# Antibody substitutions at a cupin surface

The target is a cupin domain-containing protein from Spirochaetota. Its binding site combines residues from a helix, several strands and neighbouring loops, and mixes charged with nonpolar side chains.

Target sequence: MIKKKNEMVTSVREKMRGGNGSVLATSLMDEGTIAHCRLFSELKLEKGCSIGQHDHVNETEYYLITGGQGIVTEADGEKTVSAGDLVITGGGASHAIRNEGDEPLTFIALIILD

Starting antibody Fv: VH: EVQLVQSGAEVKKPGSSVKVSCKASGGIFSSHDDSWVRQAPGQGLEWMGGIDYIFGTTNYAQKFQGRVTITADESTSTAYMELSSLRSEDTAVYYCARKGSLGEDEPSWGQGTLVTVSS VL: NFMLTQPHSVSESPGKTVTISCTRSSGDIGRSKVYWYQQRPGSAPTTVIYRDDKRPSGVPDRFSGSIDSSSNSASLTISGLKTEDEADYYCQSDDPNLVLWVFGGGTKLTVL

In silico complex, binder last:
């Protein structure tokens, strides 16, 4: 099976998790089609946009960075991420991510339930 | 299965606000999203808005934009809907409805909360 | 956005079959999910069909849901009608990427 790009729905999420500006979320698979998966989407943040700090309890969230640069805030501080990097947050840990760069920050977000 | 228990009936004066609660029994929120729906006497179901727990965002029906606020307290597994600037036409039964943790389960409904707005 | 249109009322005799329609005004109904709720007087709604054609546990198999892409509509079919099926029935469509619900106007089912 091949799911074509024009079958994928993009939505705008304002102030996601209390962040700044907008996040463009493109759904890669329909809700409920992947076992134990709460989210499988491409997220895009323009300059100045962010996803606010939040926890992942009884689940793990993965961000696979595909473009641009981001700043991830974890419990022990801020860390720069770029294309190819994988951010892994679970077990009650928290994270935030923002784009302070000039290019769009893009990543695949996947949430798997424990 | 999660049971949704709503706060009790309220009588309000025009111009005031009401805040209705919706508590999941048995612990922490394990839902994809919650919606608030009202039904005026003899009328159909009317969606007011909802809160998405995956993205942590809210969405409101245009008719209620600016008058409704939907929030949640995950530590108590309680969602809230506050409607301001009440008028007599806001007299209705207010329901919460919840989709399960993956969003693929049937929605569960609270028992409803009657809000009466009278002078 | 879009509207969902239902007949105002339908009636049929016990033992017969009734179909309640739900027509979407714009956008492809197949790109969202359709839900059906039963509401008896003085009671909260209960779900009888979710995600187009699925039955909750405890809902009799004589309740079924379907989608017709050519007419951009959903249908609730109740076979073997019983007097306890007399109620209001609402269709609702959602957006799996946003919390966004749209209700039909409701259909009063009378079992004569």

Antibody residues are marked HC (heavy chain) or LC (light chain) and numbered sequentially along each chain; unmarked residues belong to the target. Every structure and change in binding described here comes from computation, not measurement.

## Mutant 1

Q: What does HC G103P do in CDR-H3?

A: Computed binding goes up. The glycine has no steady contact, whereas proline lies against Gly32, Thr33, Ile34 and Ala35. Its ring probably adds contact surface while stiffening the antibody loop. LC Lys33 also gains a salt bridge to Asp30, and LC Arg31 a hydrogen bond to the Asn6 backbone. The substitution is kept.

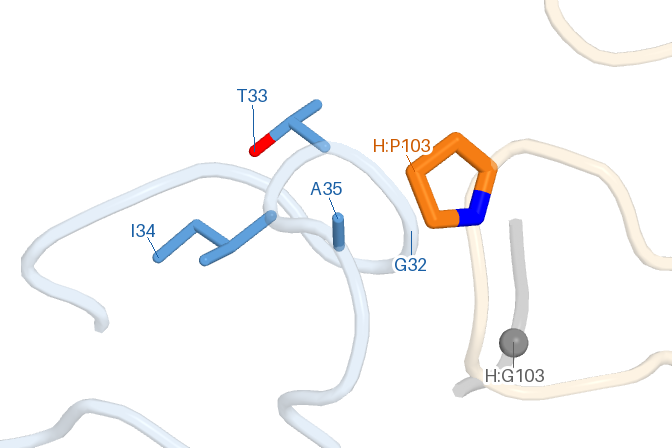
HC G103P beside Gly32 to Ala35, with the old binder overlaid on the new pose (old side chain gray, new orange, target blue). Here and below, any dashes link polar atoms that lie close in one sampled model; some don't hold up in repeat predictions, and the text doesn't count them.

## Mutant 2

Q: What follows from adding HC D52W in CDR-H2 and LC P96I in CDR-L3?

A: The mutant is predicted to bind more tightly, and both substitutions are kept. HC Trp52 only grazes Arg13, giving up the aspartate's salt bridge, and LC Ile96 touches Val9 as proline does. LC Asn97 gains a hydrogen bond to the Thr10 backbone. These contacts do not clearly explain the gain, and neither substitution can be credited alone.

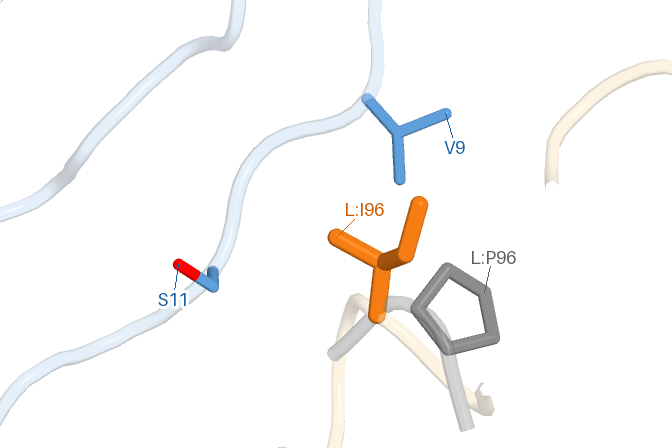
LC P96I with Val9 and Ser11.

## Mutant 3

Q: How does the aromatic substitution HC I54F fare in CDR-H2?

A: It scores far below the best design so far. HC Ile54 hydrogen-bonds to Arg17 through its backbone and rests against Arg38 and Leu39. With phenylalanine, the antibody cannot be placed reliably; the ring may not fit that space.

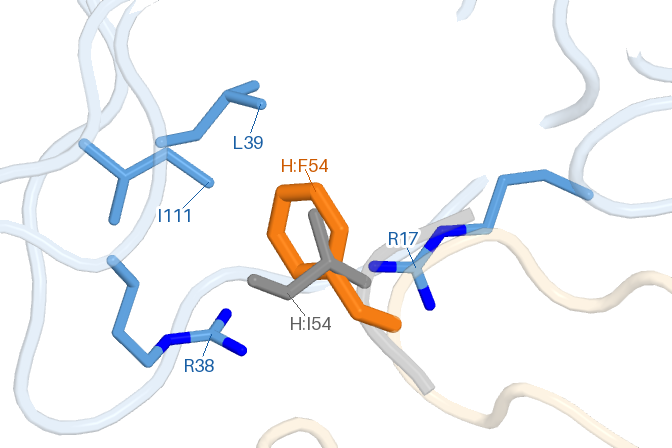
HC I54F with Arg17, Arg38, Leu39 and Ile111.

## Mutant 4

Q: What about HC Y53D together with HC I54V?

A: The pair ranks far worse. HC Tyr53 hardly reaches Arg17, while aspartate bonds to it through the backbone and forms a salt bridge with Arg38. However, the shorter HC Val54 loses the Arg38 contact, and HC Phe55 loses its backbone bond to Arg17. The new charge pair apparently cannot offset a poorer loop fit.

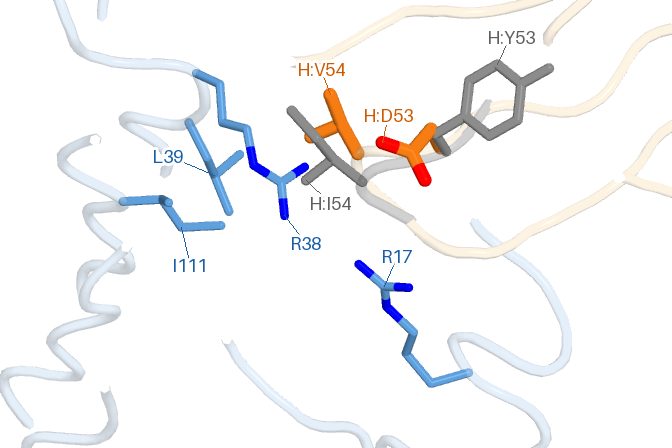
HC Y53D and HC I54V near Arg17, Arg38 and Leu39.

## Mutant 5

Q: Do HC S101Y in CDR-H3 and LC P56A in CDR-L2 alter computed binding?

A: It stays about level, and neither is kept. HC Tyr101 preserves the serine's backbone hydrogen bond with Gly32 and adds contact with Arg38, while LC Arg31 loses contact with Val9. LC position 56 has no steady partner in either form.

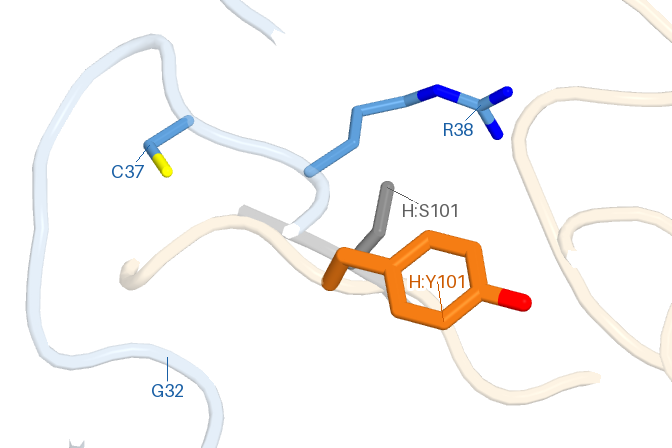
HC S101Y beside Gly32, Cys37 and Arg38.

## Mutant 6

Q: What if HC S101Y is paired with HC I54L instead?

A: Computed binding drops sharply. HC Leu54 keeps the Arg17 bond but leaves Arg38 and Leu39. HC Tyr101 trades the Gly32 bond for contact with Glu31, and CDR-H3 loses packing against Ile34, His36 and Leu113. Since the tyrosine is tolerated in mutant 5, leucine's different branching is the likelier cause.

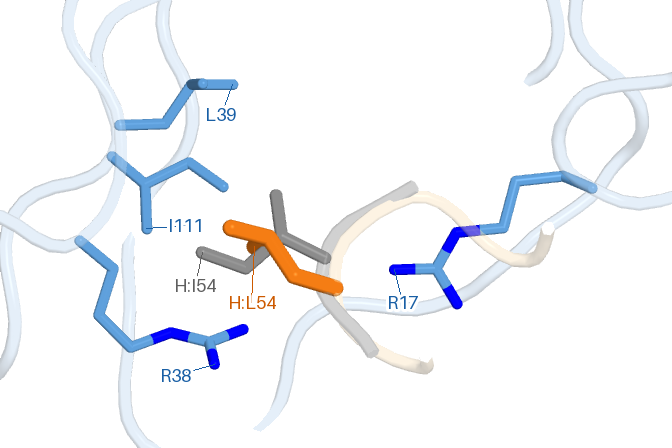
HC I54L with Arg17, Arg38, Leu39 and Ile111.

## Mutant 7

Q: What is the effect of HC F55L in CDR-H2?

A: It is predicted to be severely damaging. HC Phe55 nestles among Arg13, Met16 and Leu39 and pairs its backbone with that of Arg17. The mutant has no dependable bound structure, suggesting that leucine cannot replace the broad aromatic surface.

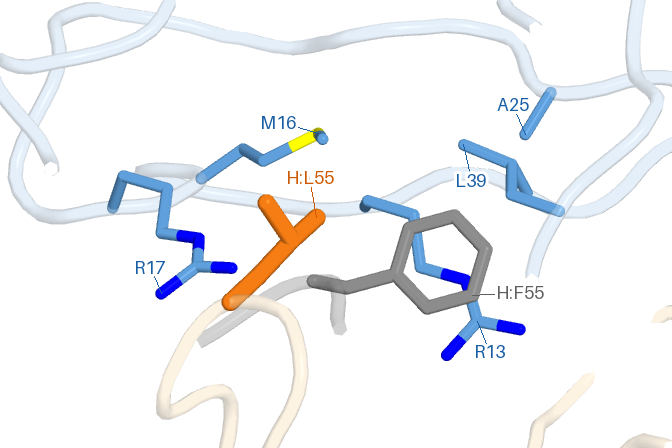
HC F55L overlaid on the earlier design's pose, with Arg13, Met16, Arg17 and Leu39.

## Mutant 8

Q: How does HC S30P in CDR-H1 compare?

A: It is predicted to be tolerated, ranking about the same, and is not kept. Proline turns the serine's glancing contact with Arg38 into fuller packing, with no evident benefit.

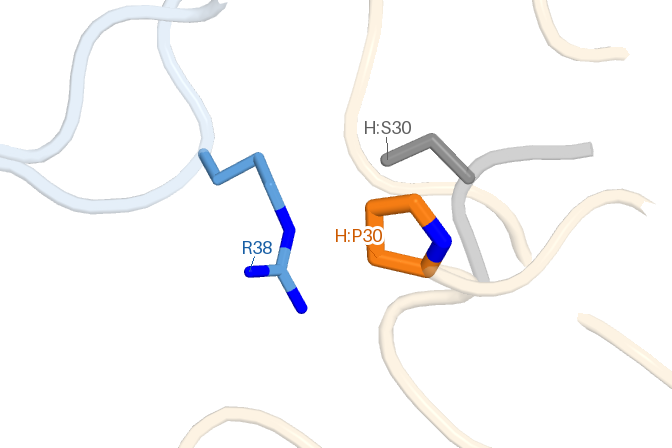
HC S30P next to Arg38.

## Mutant 9

Q: What happens with HC S101E plus LC K33G in CDR-L1?

A: The mutant is predicted to bind much more weakly. HC Glu101 retains the Gly32 bond, but LC Gly33 gives up the lysine's packing and salt bridge with Asp30. Light-chain contacts with Val9 and Thr10 also disappear. The lost bridge is a plausible cause, though adding a negative charge near Glu31 could contribute.

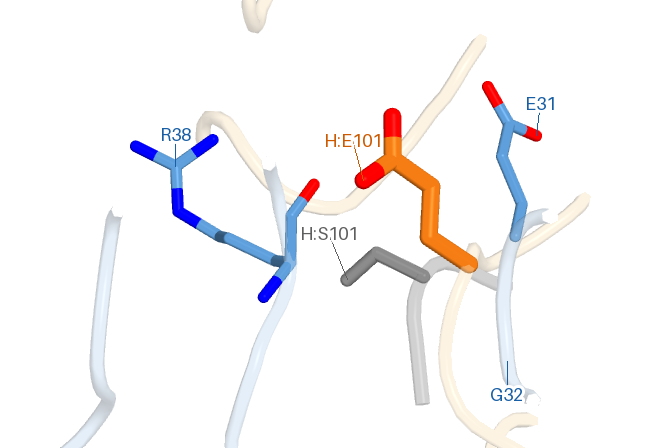
HC S101E with Glu31, Gly32 and Arg38.

## Mutant 10

Q: Where does LC I96L with LC N97Q in CDR-L3 rank?

A: It scores above the best design so far, and both substitutions carry forward. LC Leu96 still meets Val9, while LC Gln97 exchanges the Thr10 hydrogen bond for faint contacts from Val9 to Val12. HC His32 gains a hydrogen bond to Glu31, which may help; the local contacts offer no clear explanation.

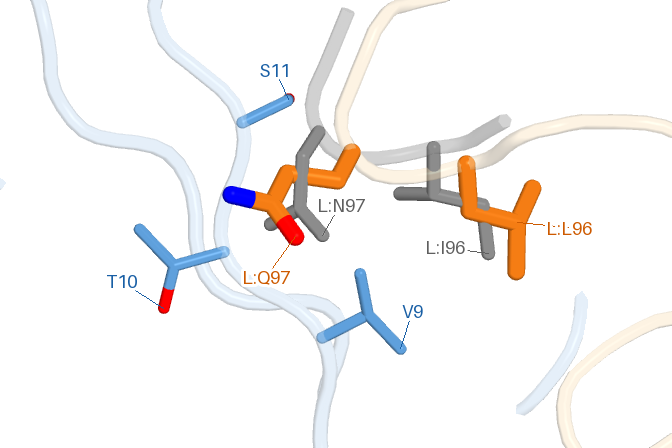
LC I96L and LC N97Q along Val9, Thr10 and Ser11.

## Mutant 11

Q: What do HC F55Y and HC S101H do together?

A: Computed binding goes down. HC Tyr55 keeps the phenylalanine's contacts and adds Ala25. HC His101 holds the Gly32 bond but shifts from Arg38 to Glu31, while HC His32 loses its hold on Glu31. The histidines may compete for that partner, although the tyrosine hydroxyl could also carry a cost.

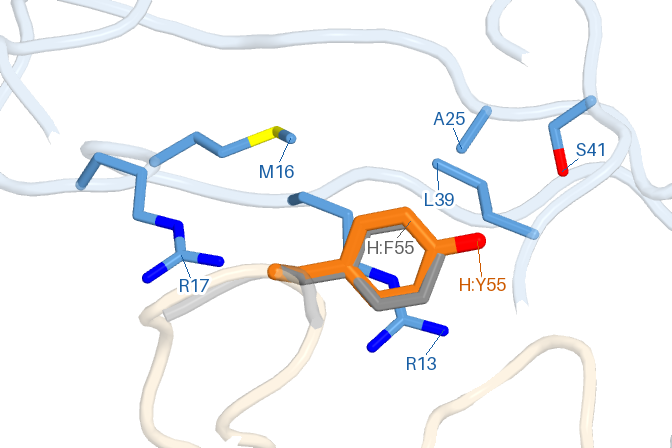
HC F55Y among Arg13, Met16, Ala25, Leu39 and Ser41.

## Mutant 12

Q: How does the design respond to LC R51H in CDR-L2?

A: It ranks about the same, and arginine stays. Either side chain lies against Gly32, so that contact seems not to require arginine. HC Ser101 loses its Gly32 bond without apparent penalty.

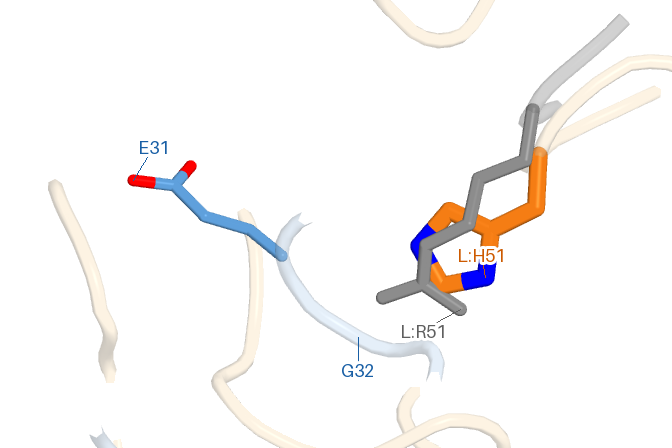
LC R51H beside Glu31 and Gly32.

## Mutant 13

Q: What does LC V99G do in CDR-L3?

A: The mutant is predicted to bind more weakly. Valine leans on Arg13, a contact that glycine, lacking a side chain, does not maintain. That probably matters, though LC Arg31 also loses its bond to the Glu7 backbone.

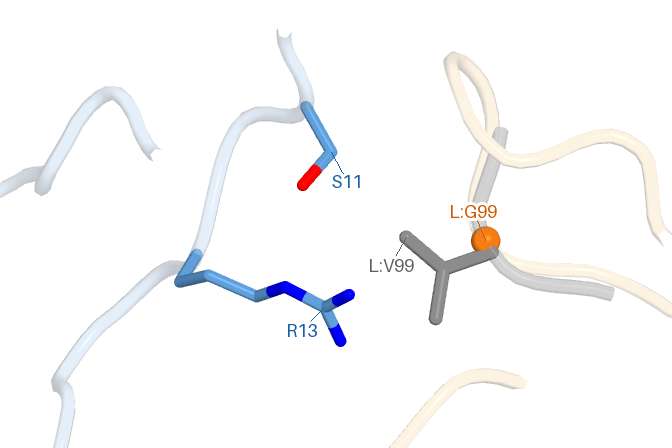
LC V99G with Ser11 and Arg13.

## Mutant 14

Q: How do HC L102T and HC P103I fare in CDR-H3?

A: They rank worse. HC Leu102 fits against His36, Cys37 and Leu113, whereas the smaller, polar threonine only brushes the target. HC Ile103 keeps just Gly32 of the proline's partners. Reduced nonpolar packing likely explains the decline.

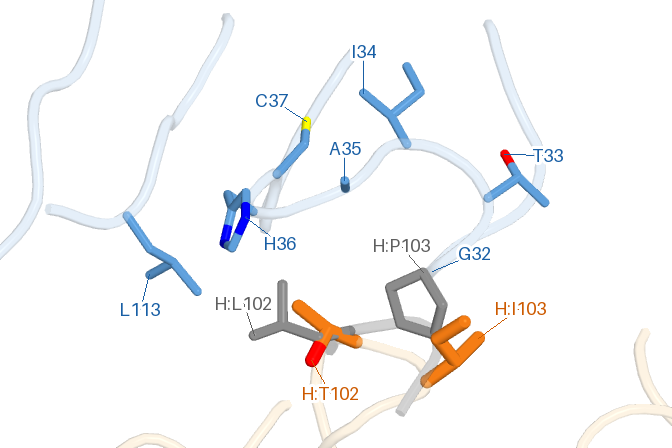
HC L102T and HC P103I with Gly32 to Cys37 and Leu113.

## Mutant 15

Q: What if those positions take HC L102I and HC P103Y?

A: The pair scores below the best design so far. HC Ile102 keeps the leucine's partners and adds Arg38, but HC Tyr103 replaces the proline's packing with a hydrogen bond to His36. HC Ser101 also lets go of Gly32 and Arg38. Losing proline may be the main cost, though it is not tested alone here.

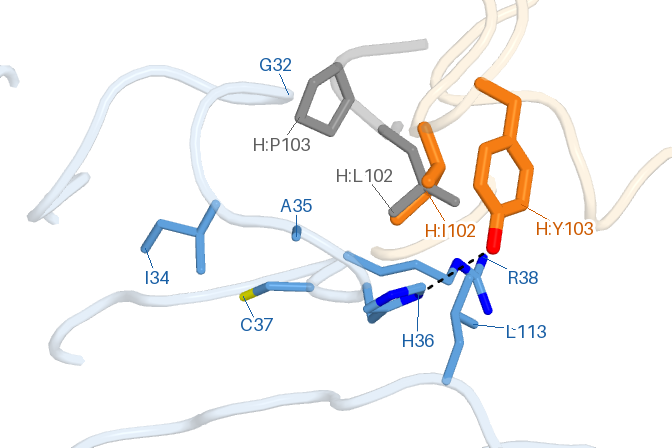
HC L102I and HC P103Y near Gly32, His36, Arg38 and Leu113.

## Mutant 16

Q: What does HC S101F do by itself?

A: Computed binding falls steeply. Phenylalanine loses the Gly32 bond and merely skims Glu31, Gly32 and Arg38, while HC Leu102 comes away from His36, Cys37 and Leu113. A displaced loop is the likely cause. Bulk alone does not explain it, given the tyrosine tolerated in mutant 5.

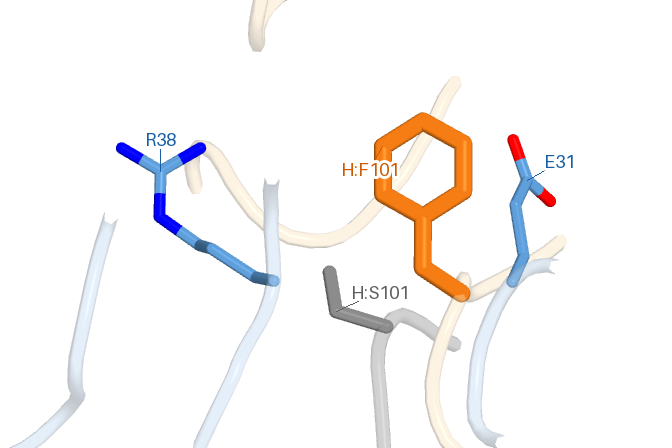
HC S101F with Glu31 and Arg38.

## Mutant 17

Q: What results from HC I54E combined with LC V99Q?

A: The combination is predicted to be highly damaging, and no reliable complex emerges. Polar groups replace nonpolar side chains that rest against Arg38 and Leu39 (HC Ile54) and Arg13 (LC Val99). Lost packing may be responsible, but the two effects cannot be separated.

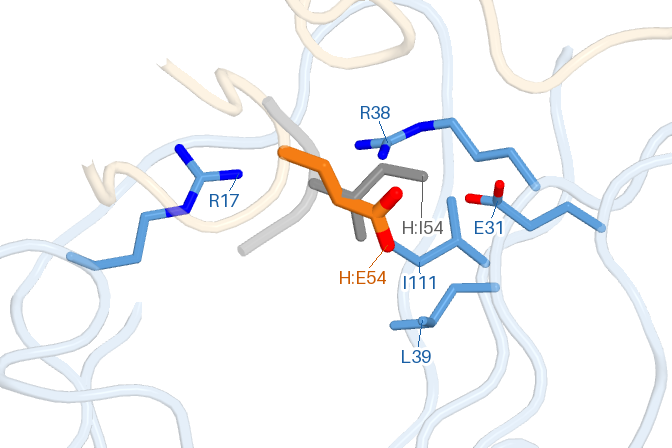
HC I54E near Arg17, Arg38, Leu39 and Ile111.

## What this target wants

The best design overall is mutant 10, which ranks far better than the start. It carries HC D52W, HC G103P, LC P96L and LC N97Q.

Final sequence: VH: EVQLVQSGAEVKKPGSSVKVSCKASGGIFSSHDDSWVRQAPGQGLEWMGGIWYIFGTTNYAQKFQGRVTITADESTSTAYMELSSLRSEDTAVYYCARKGSLPEDEPSWGQGTLVTVSS VL: NFMLTQPHSVSESPGKTVTISCTRSSGDIGRSKVYWYQQRPGSAPTTVIYRDDKRPSGVPDRFSGSIDSSSNSASLTISGLKTEDEADYYCQSDDLQLVLWVFGGGTKLTVL

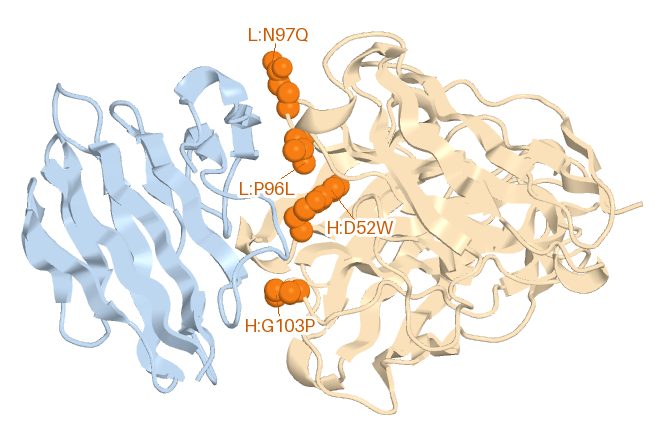
The final complex, with the target pale blue, the antibody pale orange and side chains that differ from the start as orange spheres.

The predictions favor closely fitted nonpolar side chains on two heavy-chain loops. In CDR-H2, these are HC Ile54 against Arg38 and Leu39, and aromatic HC Phe55 against Arg13, Met16 and Leu39, both with backbone bonds to Arg17. In CDR-H3, small HC Ser101 sits beside HC Leu102, which covers His36, Cys37 and Leu113. HC Pro103 follows Gly32 to Ala35 and is the only gain traced to a single substitution.

On the light chain, the predictions favor positive LC Lys33 opposite Asp30, nonpolar LC Val99 against Arg13, and an aliphatic residue at LC position 96 beside Val9.

They disfavor reshaping or charging HC Ile54, leucine at HC position 55, phenylalanine at HC position 101, and trimming contacting side chains to glycine. Mutants that gain a salt bridge or hydrogen bond while surrendering heavy-chain packing rank worse, so preserving that fit comes first.